Our target is a nucleotidyltransferase domain-containing protein from an Omnitrophica bacterium, possibly just one domain of it. The site lies mostly near its C-terminus, where strands run beside short helices, with the N-terminal helix close by. It offers hydrophobic side chains, positive charges and exposed backbone.

Here is the target: MVKTKPQLRAIVKRLVAQLEEKSIFVQKLILFGSYVTGKAEEYSDMDIAVISDSFRGKGILKRQELLGEALYSLGEPIEALGYTVSEYRNIKPASFLSEIISSGKVIYSKN

And here is our starting binder, a nanobody: DVQLQASGGGSVQAGGSLRLSCVASQNDLINYLVGWYRQVPGSQRERVALIDGDFTNYAGSVEGRFTISRDNAKNSIYLQMNNLKPEDSAVYYCRANYFDDYWGQGTQVTVSS

The two are predicted to dock like this:
Amino acid sequence: MVKTKPQLRAIVKRLVAQLEEKSIFVQKLILFGSYVTGKAEEYSDMDIAVISDSFRGKGILKRQELLGEALYSLGEPIEALGYTVSEYRNIKPASFLSEIISSGKVIYSKN
Amino acid sequence: DVQLQASGGGSVQAGGSLRLSCVASQNDLINYLVGWYRQVPGSQRERVALIDGDFTNYAGSVEGRFTISRDNAKNSIYLQMNNLKPEDSAVYYCRANYFDDYWGQGTQVTVSS
């Protein structure tokens, strides 16, 4: 079943806590993909963009490693992508991040 | 729930200026990603400008001419549009997004040459 808003809030709280244990301090989480287009089905992965300055200086493989370690204990089918704040602030036209921002839902914002 | 009321559109000659306003029903949009989008008939809405906390982002076609801002005391989001061109003609929509996605009803901007 597609997650309800209270379920999403609980997942977000746990996800942020797990990322912080790995010294990844989250500025923003953006939900995208089937969960926001309304095409999510039972067992669909939640696609989440993680915006964090903690990814600065880290390549894609290292970001994926850190995200995977944090996601391991959540028990939720999440696919995460890591972006720096600089990448978020300098959105390139026609980029995947541009698509995420255009259609996605912010589910966490620090402040 | 957030309700967004867009206004400030109209007809203007090329080179002119307009200021769009979007009034939100909720006082605290600090966690919301807010922005302006525009759409011509038959096309998808395109991003014009975003504001998120202390930073702003603009589509290349409007950079240097448009300025997005917000006034928390008035629950308002603005788009100052200077040096308008006929290709800026569209319906302009404000958007606020946090868990739920809220769109204003749109305001028409028409720029004649």
């Amino acid at each position: 079943m597609v997650k309800t808003k209270p379920q999403l809030r609980a997942i977000v709280k746990r996800l942020v806590a797990q990322l912080e244990e790995k010294s990844i301090f989250v500025q923003k989480l953006i939900l995208f993909g089937s969960y926001v287009t309304g095409k999510a089905e039972e067992y669909s992965d939640m696609d989440i963009a993680v915006i964090s300055d903690s990814f600065r200086g880290k390549g894609i493989l290292k970001r994926q490693e850190l995200l995977g370690e944090a996601l391991y204990s959540l028990g939720e089918p999440i696919e995460a992508l890591g972006y720096t704040v600089s990448e978020y602030r300098n959105i390139k036209p026609a980029s995947f991040l541009s698509e995420i921002i255009s259609s996605g839902k912010v589910i966490y914002s620090k402040n | 729930d957030v309700q967004l009321q867009a206004s400030g559109g109209g007809s203007v000659q090329a080179g002119g200026s307009l200021r769009l306003s979007c009034v939100a029903s909720q006082n605290d949009l600090i966690n919301y990603l807010v922005g302006w989008y525009r759409q011509v008939p038959g096309s998808q809405r395109e991003r014009v400008a975003l504001i998120d906390g202390d930073f702003t982002n603009y589509a290349g076609s409007v950079e240097g001419r448009f300025t997005i801002s917000r006034d928390n005391a008035k629950n308002s989001i603005y788009l100052q549009m200077n040096n308008l061109k006929p290709e800026d003609s569209a319906v302009y929509y404000c958007r606020a997004n946090y868990f739920d996605d809220y769109w204003g009803q749109g305001t028409q901007v028409t720029v004649s040459s």

Numbering runs sequentially along each chain, without an antibody scheme. All structures and binding outcomes here are computational estimates, and none has been measured. We compare each candidate with the baseline, the best design so far.

## Candidate 1: L33K + Y98R

Leu33, in the binder's CDR1 loop, rests against the target's Val106. Tyr98, in CDR3, lies along the target's Val106, Ile107 and Tyr108. Making both positively charged is predicted to weaken binding sharply, and no reliable bound structure emerges. Charges probably suit this hydrophobic strand poorly, though either swap could be responsible. We keep the starting design.

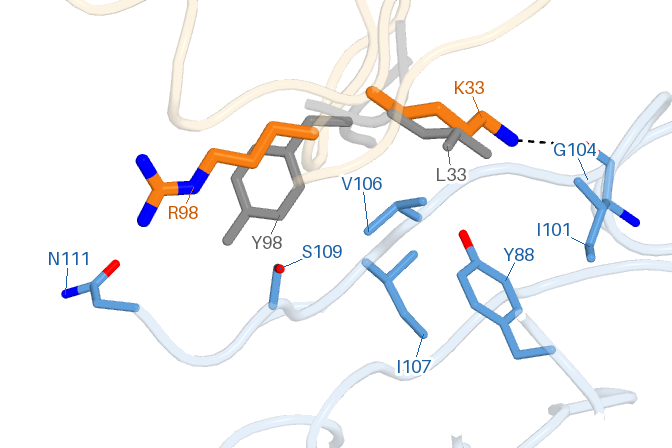
L33K + Y98R near the target's Val106 and Ile107, with old side chains gray, new ones orange and target residues blue. These views use one predicted model apiece and draw its polar contacts as dashes; the description keeps to bonds found in a majority of the models.

## Candidate 2: F99Y

The binder's Phe99, in CDR3, nestles among the target's Lys5, Leu8, Arg9 and Ile107, and pairs backbone to backbone with Val106. Adding a hydroxyl is predicted to strengthen binding. Tyrosine keeps these contacts and gains a hydrogen bond to the target's Ile107 backbone, so the pocket seems to reward a ring with a polar group. F99Y enters the baseline.

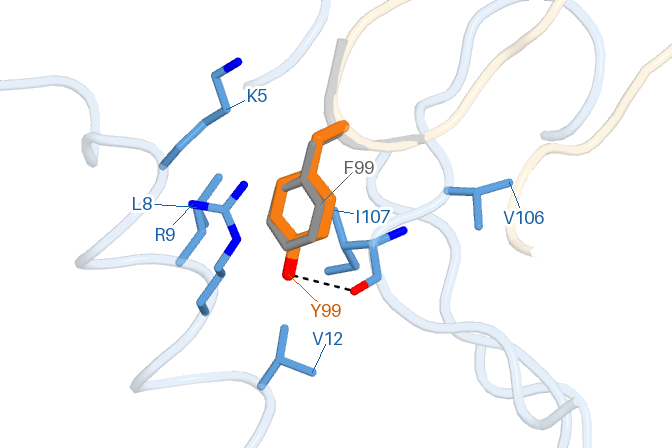
F99Y among the target's Lys5, Leu8, Arg9 and Ile107.

## Candidate 3: L29I + D100N

The binder's Leu29, in CDR1, has no lasting target contact, while Asp100, in CDR3, forms a salt bridge with the target's Lys5. This pair is predicted to weaken binding, so we drop it. Neither new residue engages the target, and the binder's Ile30 leaves the target's Asn111. The lost charge pair is a plausible cause.

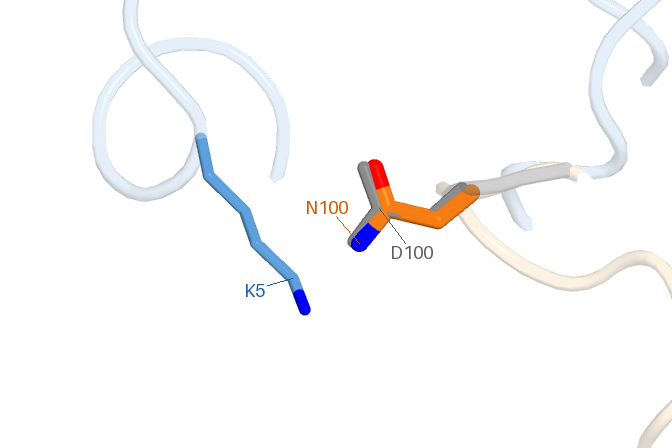
D100N beside the target's Lys5.

## Candidate 4: I30H + R95K

Ile30, in the binder's CDR1, leans on the target's Asn111. Arg95, in CDR3, hydrogen-bonds to the target's backbone at Ile101, Ser102 and Gly104. Predicted binding weakens, and the baseline stands. Histidine only grazes Asn111, and lysine loses the backbone bonds. Arginine's broad guanidinium can reach several carbonyls at once, which lysine's single amine probably cannot match.

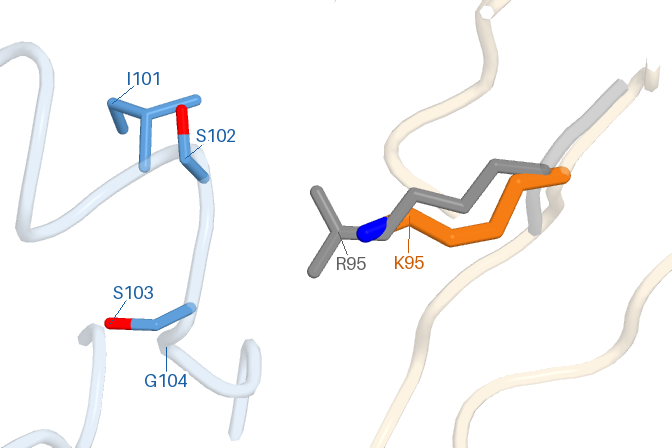
R95K near the target's Ile101, Ser102 and Gly104.

## Candidate 5: N57Q

Asn57, in the binder's CDR2, hydrogen-bonds to the target's Arg89 backbone and touches Ile91. Lengthening it leaves predicted binding about the same, so we keep asparagine. Glutamine holds Ile91 but loses the bond. New hydrogen bonds may compensate, from the binder's Asn31 and Arg47 to the target's Ser109 and Ser98, respectively.

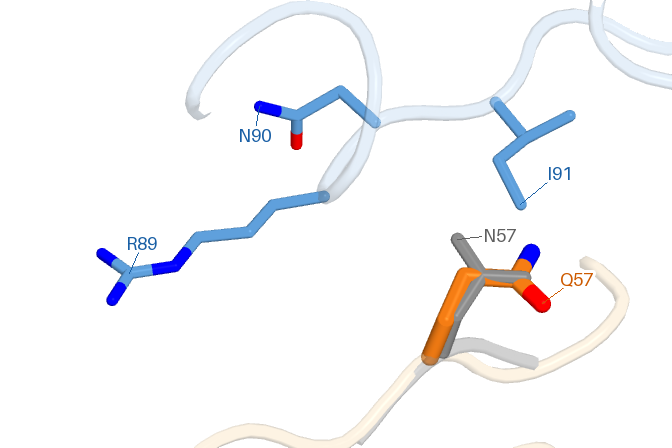
N57Q beside the target's Arg89 and Ile91.

## Candidate 6: L33I

Here the binder's Leu33, against the target's Val106, becomes its isomer. That alone is predicted to weaken binding greatly, with no dependable complex to inspect. Isoleucine is similarly hydrophobic but branches closer to the backbone, so shape appears to matter. Leucine stays.

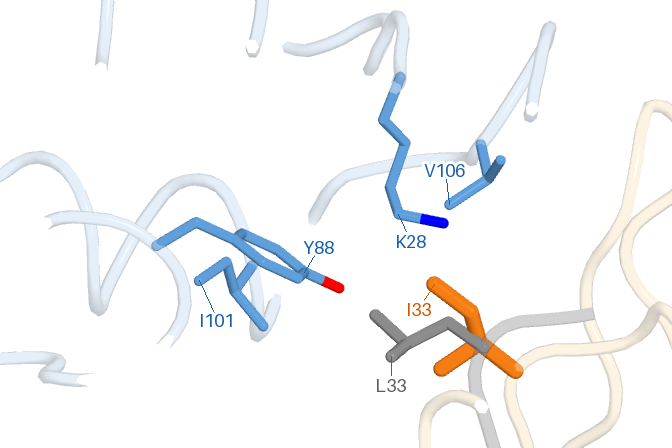
L33I near the target's Tyr88, Ile101 and Val106.

## Candidate 7: N31V + Y98I

The binder's Asn31, in CDR1, hydrogen-bonds to the target's Asn111, and Tyr98 now lies against the target's Val106 and Tyr108. Together the swaps are predicted to weaken binding severely, and we discard them. The bound arrangement is uncertain. Losing the amide, the flat ring or both could explain it.

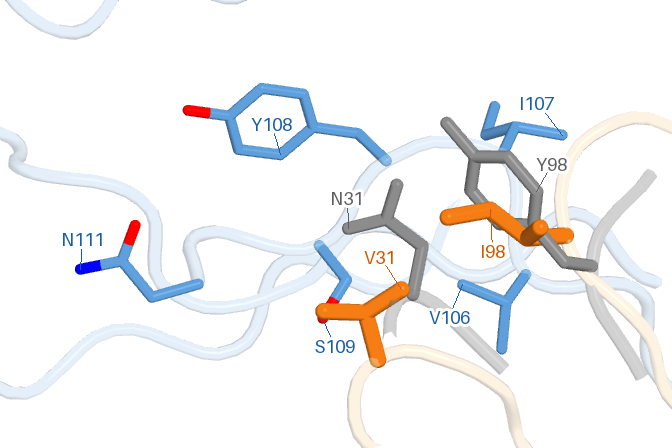
N31V + Y98I along the target's Val106, Tyr108 and Asn111.

## Candidate 8: Y32A + Y99W

Tyr32, in the binder's CDR1, makes no regular target contact, while Tyr99 fills the pocket by the target's N-terminal helix. Predicted binding is essentially unchanged, as is our baseline. Tryptophan keeps tyrosine's contacts and reaches the target's Val12. However, the binder's Asn31, Arg95 and Asn97 lose contacts with the target's Asn111, Gly104 and Lys105, respectively, although Asn31 picks up Ser109. Gains and losses may cancel.

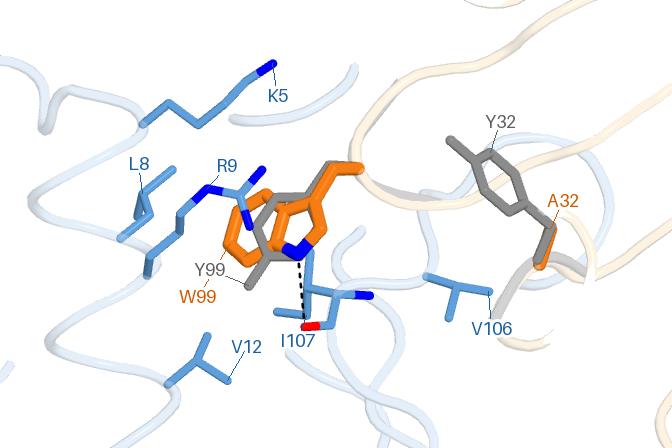
Y32A + Y99W, with the target's Leu8, Val12 and Ile107.

## Candidate 9: D100N + D101N

Of these neighboring CDR3 aspartates, Asp100 pairs with the target's Lys5 and Asp101 has no steady partner. Neutralizing both makes little difference to predicted binding, and neither swap is kept. The salt bridge goes, but the binder's Asn101 hydrogen-bonds to the target's Gly104 backbone. That bond, with other small contact shifts, may offset the loss.

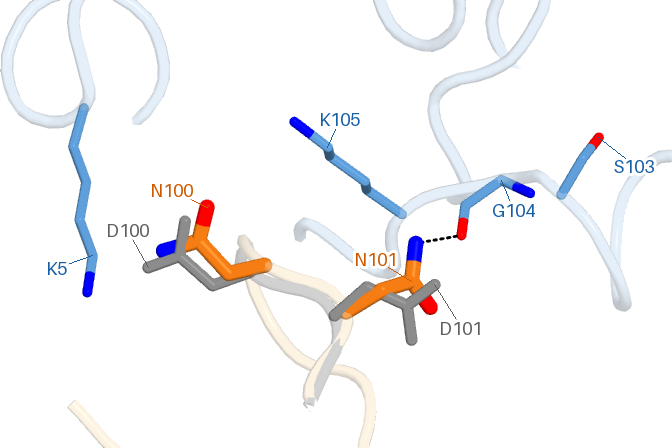
D100N + D101N near the target's Lys5, Gly104 and Lys105.

## Candidate 10: I30K + Y99W

The binder's Ile30 touches the target's Asn111, and Tyr99 sits between the target's N-terminal helix and Ile107. This combination is predicted to strengthen binding and becomes the baseline. Lysine merely brushes Asn111, while tryptophan again reaches Val12 and keeps the Ile107 hydrogen bond. Fuller packing is an attractive explanation, but the same swap brought no net gain alongside Y32A, so we cannot credit it alone.

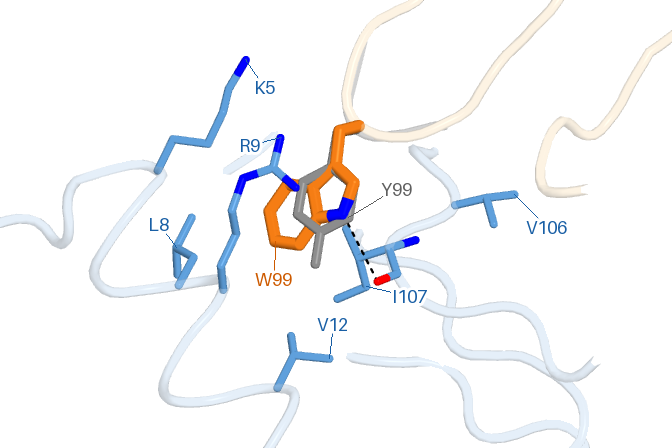
Y99W among the target's Leu8, Arg9, Val12 and Ile107.

## Candidate 11: L29I + R95E

The binder's Leu29 still lacks a target partner, and Arg95 still bonds to the backbone of the target's Ile101, Ser102 and Gly104. The swaps are predicted to weaken binding and are set aside. Neither replacement holds a contact, though the binder's Arg47 finds Ser102. Glutamate cannot donate hydrogen bonds to carbonyls, which fits the idea that this spot needs arginine's donors.

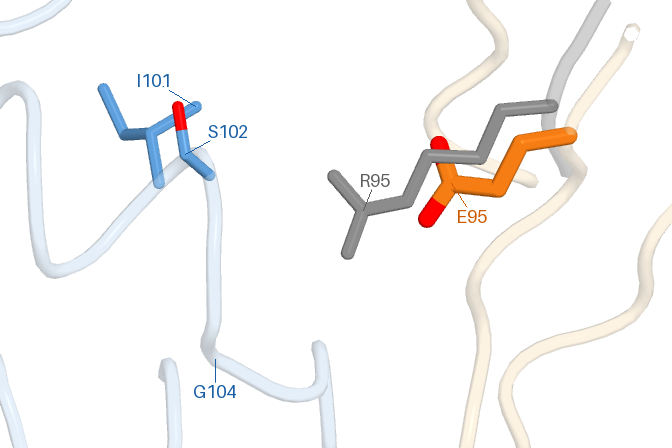
R95E facing the target's Ile101, Ser102 and Gly104.

## Candidate 12: N97D + Y98L

Asn97, in the binder's CDR3, hydrogen-bonds to the target's backbone at Gly104 and Val106 and rests on Lys105. Tyr98 contacts the target's Val106 and Tyr108. We see a large predicted weakening of binding, with no trustworthy complex, and keep the baseline. Aspartate lacks the amide's donor and leucine lacks the ring, so either could unsettle the loop.

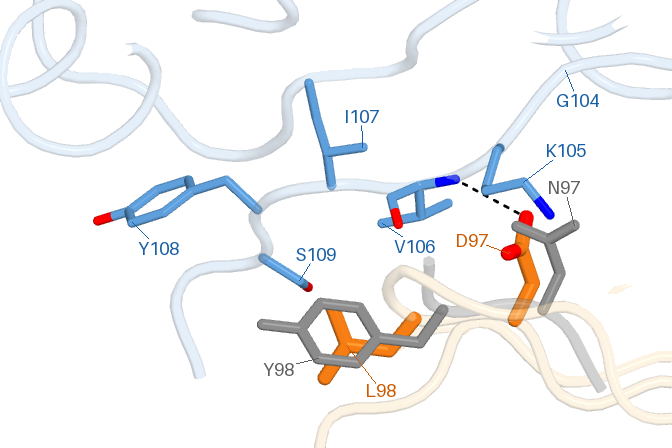
N97D + Y98L along the target's strand near Gly104, Val106 and Tyr108.

## Candidate 13: N57D + W99F

The binder's Asn57 contacts the target's Arg89 backbone and Ile91, while Trp99 fills the pocket out to the target's Val12. These swaps are predicted to weaken binding substantially, so both go. Aspartate loses the Arg89 bond. Phenylalanine loses Lys5, Val12 and the Ile107 hydrogen bond, and the binder's Arg95 and Asn97 also shed backbone bonds. The cost is plausibly shared.

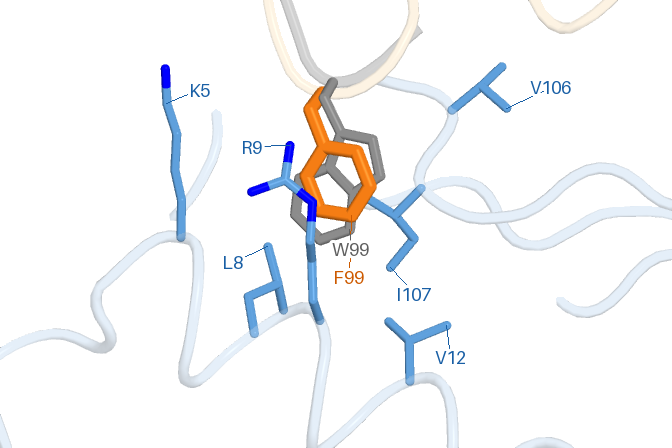
W99F among the target's Lys5, Leu8, Val12 and Ile107.

## Candidate 14: L33F + N97L

The binder's Leu33 and Asn97 both meet the target's Val106, one by packing and the other by hydrogen bonding to its backbone. Predicted binding weakens drastically, no convincing complex forms, and the baseline holds. Phenylalanine may crowd a snug spot, and leucine's side chain cannot hydrogen-bond.

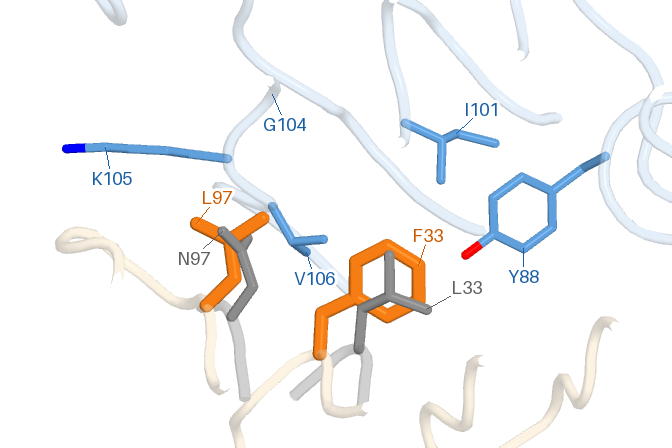
L33F + N97L around the target's Gly104, Lys105 and Val106.

## Candidate 15: V34L + D101N

Neither Val34, in the binder's CDR1, nor Asp101, in CDR3, consistently touches the target. Swapping them is predicted to strengthen binding, and both join the baseline. Leu34 makes no contact, but Asn101 again bonds to the target's Gly104 backbone. This time the binder's Asp100 is intact and adds a salt bridge to the target's Lys105, while Arg95 and Asn97 gain packing. The amide may settle the loop, though Leu34 could help indirectly.

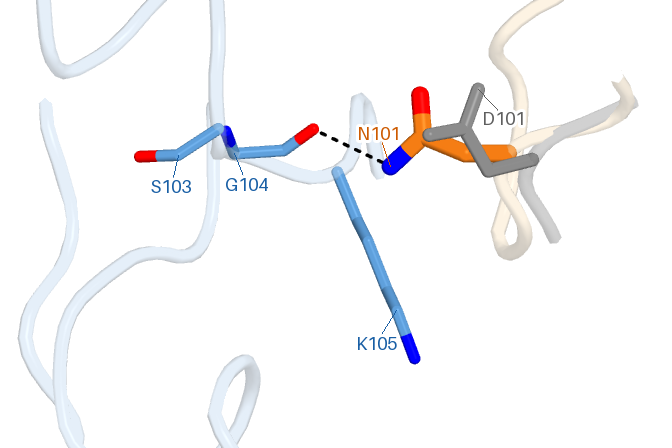
D101N beside the target's Gly104 and Lys105.

## Candidate 16: Y32A + D100N

The binder's Tyr32 remains without a target partner, while Asp100 now bridges the target's Lys5 and Lys105. The pair is predicted to weaken binding, and we leave it behind. Asparagine scarcely reaches either lysine, suggesting that the charge matters, although removing the Tyr32 ring may also contribute.

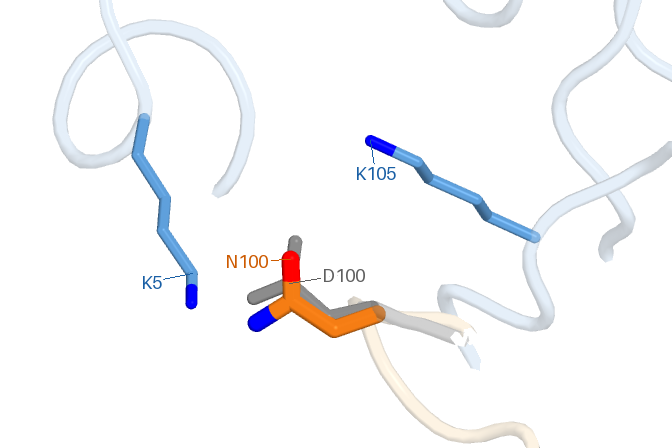
D100N between the target's Lys5 and Lys105.

## Candidate 17: D28V + N101S

The binder's Asp28, in CDR1, has no persistent target contact, and Asn101 bonds to the target's Gly104 backbone. Binding is predicted to weaken markedly, so the baseline remains. Serine, perhaps too short, loses that bond, and the binder's Asp100 lets go of the target's Lys105. Val28 makes no contact, leaving its role unexplained.

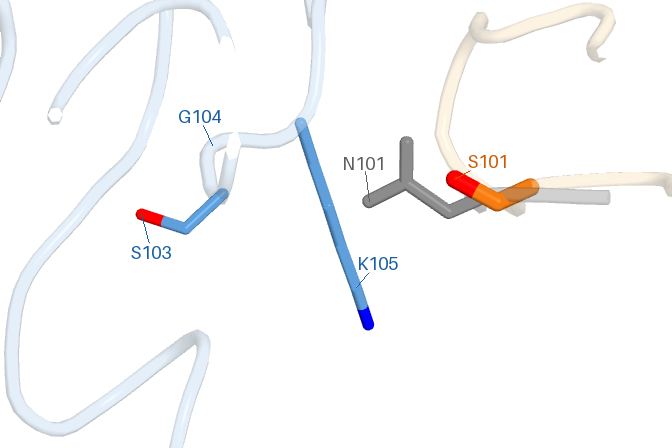
N101S near the target's Gly104 and Lys105.

## Candidate 18: N57S + Y98P

The binder's Asn57 bonds to the target's Arg89 backbone, and Tyr98 rests on the target's Val106. These swaps are predicted to weaken binding heavily, yield no credible complex and are not kept. Proline removes the aromatic ring and constrains the backbone, which could distort CDR3, while serine may fall short of Arg89.

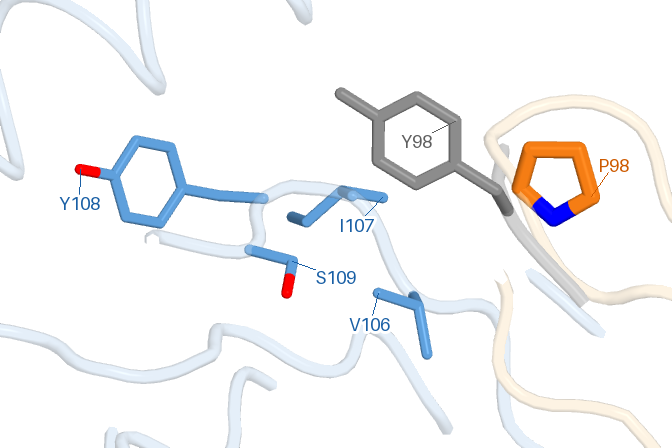
Y98P alongside the target's Val106, Ile107 and Tyr108.

## What this target wants

The best design is candidate 15, carrying I30K + V34L + F99W + D101N relative to the start. It is predicted to bind far more strongly, with a confidently modelled interface.

Its sequence is: DVQLQASGGGSVQAGGSLRLSCVASQNDLKNYLLGWYRQVPGSQRERVALIDGDFTNYAGSVEGRFTISRDNAKNSIYLQMNNLKPEDSAVYYCRANYWDNYWGQGTQVTVSS

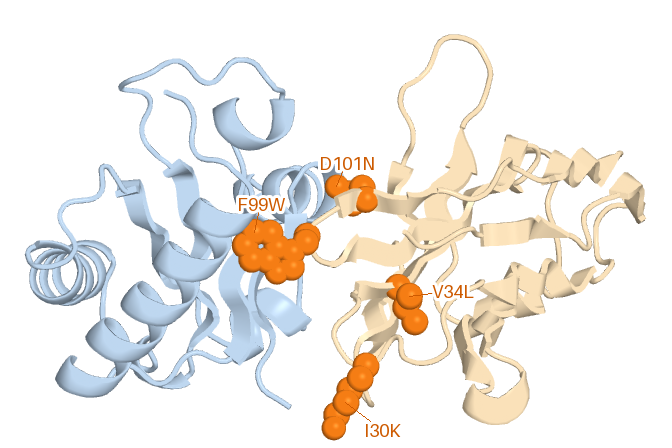
The final complex, with the target pale blue, the binder pale orange and side chains that differ from the start as orange spheres.

The predictions favor a CDR3 that follows the target's exposed backbone from Ile101 to Ile107. That means hydrogen-bond donors with the right reach: arginine at binder position 95 and asparagine at 97 and 101. Position 99 favors a large ring that also donates a hydrogen bond, tyrosine or tryptophan, and position 100 favors aspartate between the target's lysines.

Against the target's Val106, the predictions favor the binder's Leu33 and Tyr98, though Tyr98 was only ever changed alongside another residue. In CDR2, Asp52 pairs with the target's Lys28, and Phe55 packs against the target's Tyr88 and Arg89, but neither was varied. Binder position 57 tolerates either amide.

The predictions argue against reshaping the binder's Leu33, trading Tyr98 for a charged or aliphatic residue, neutralizing Asp100, or removing the donors that face the target's backbone.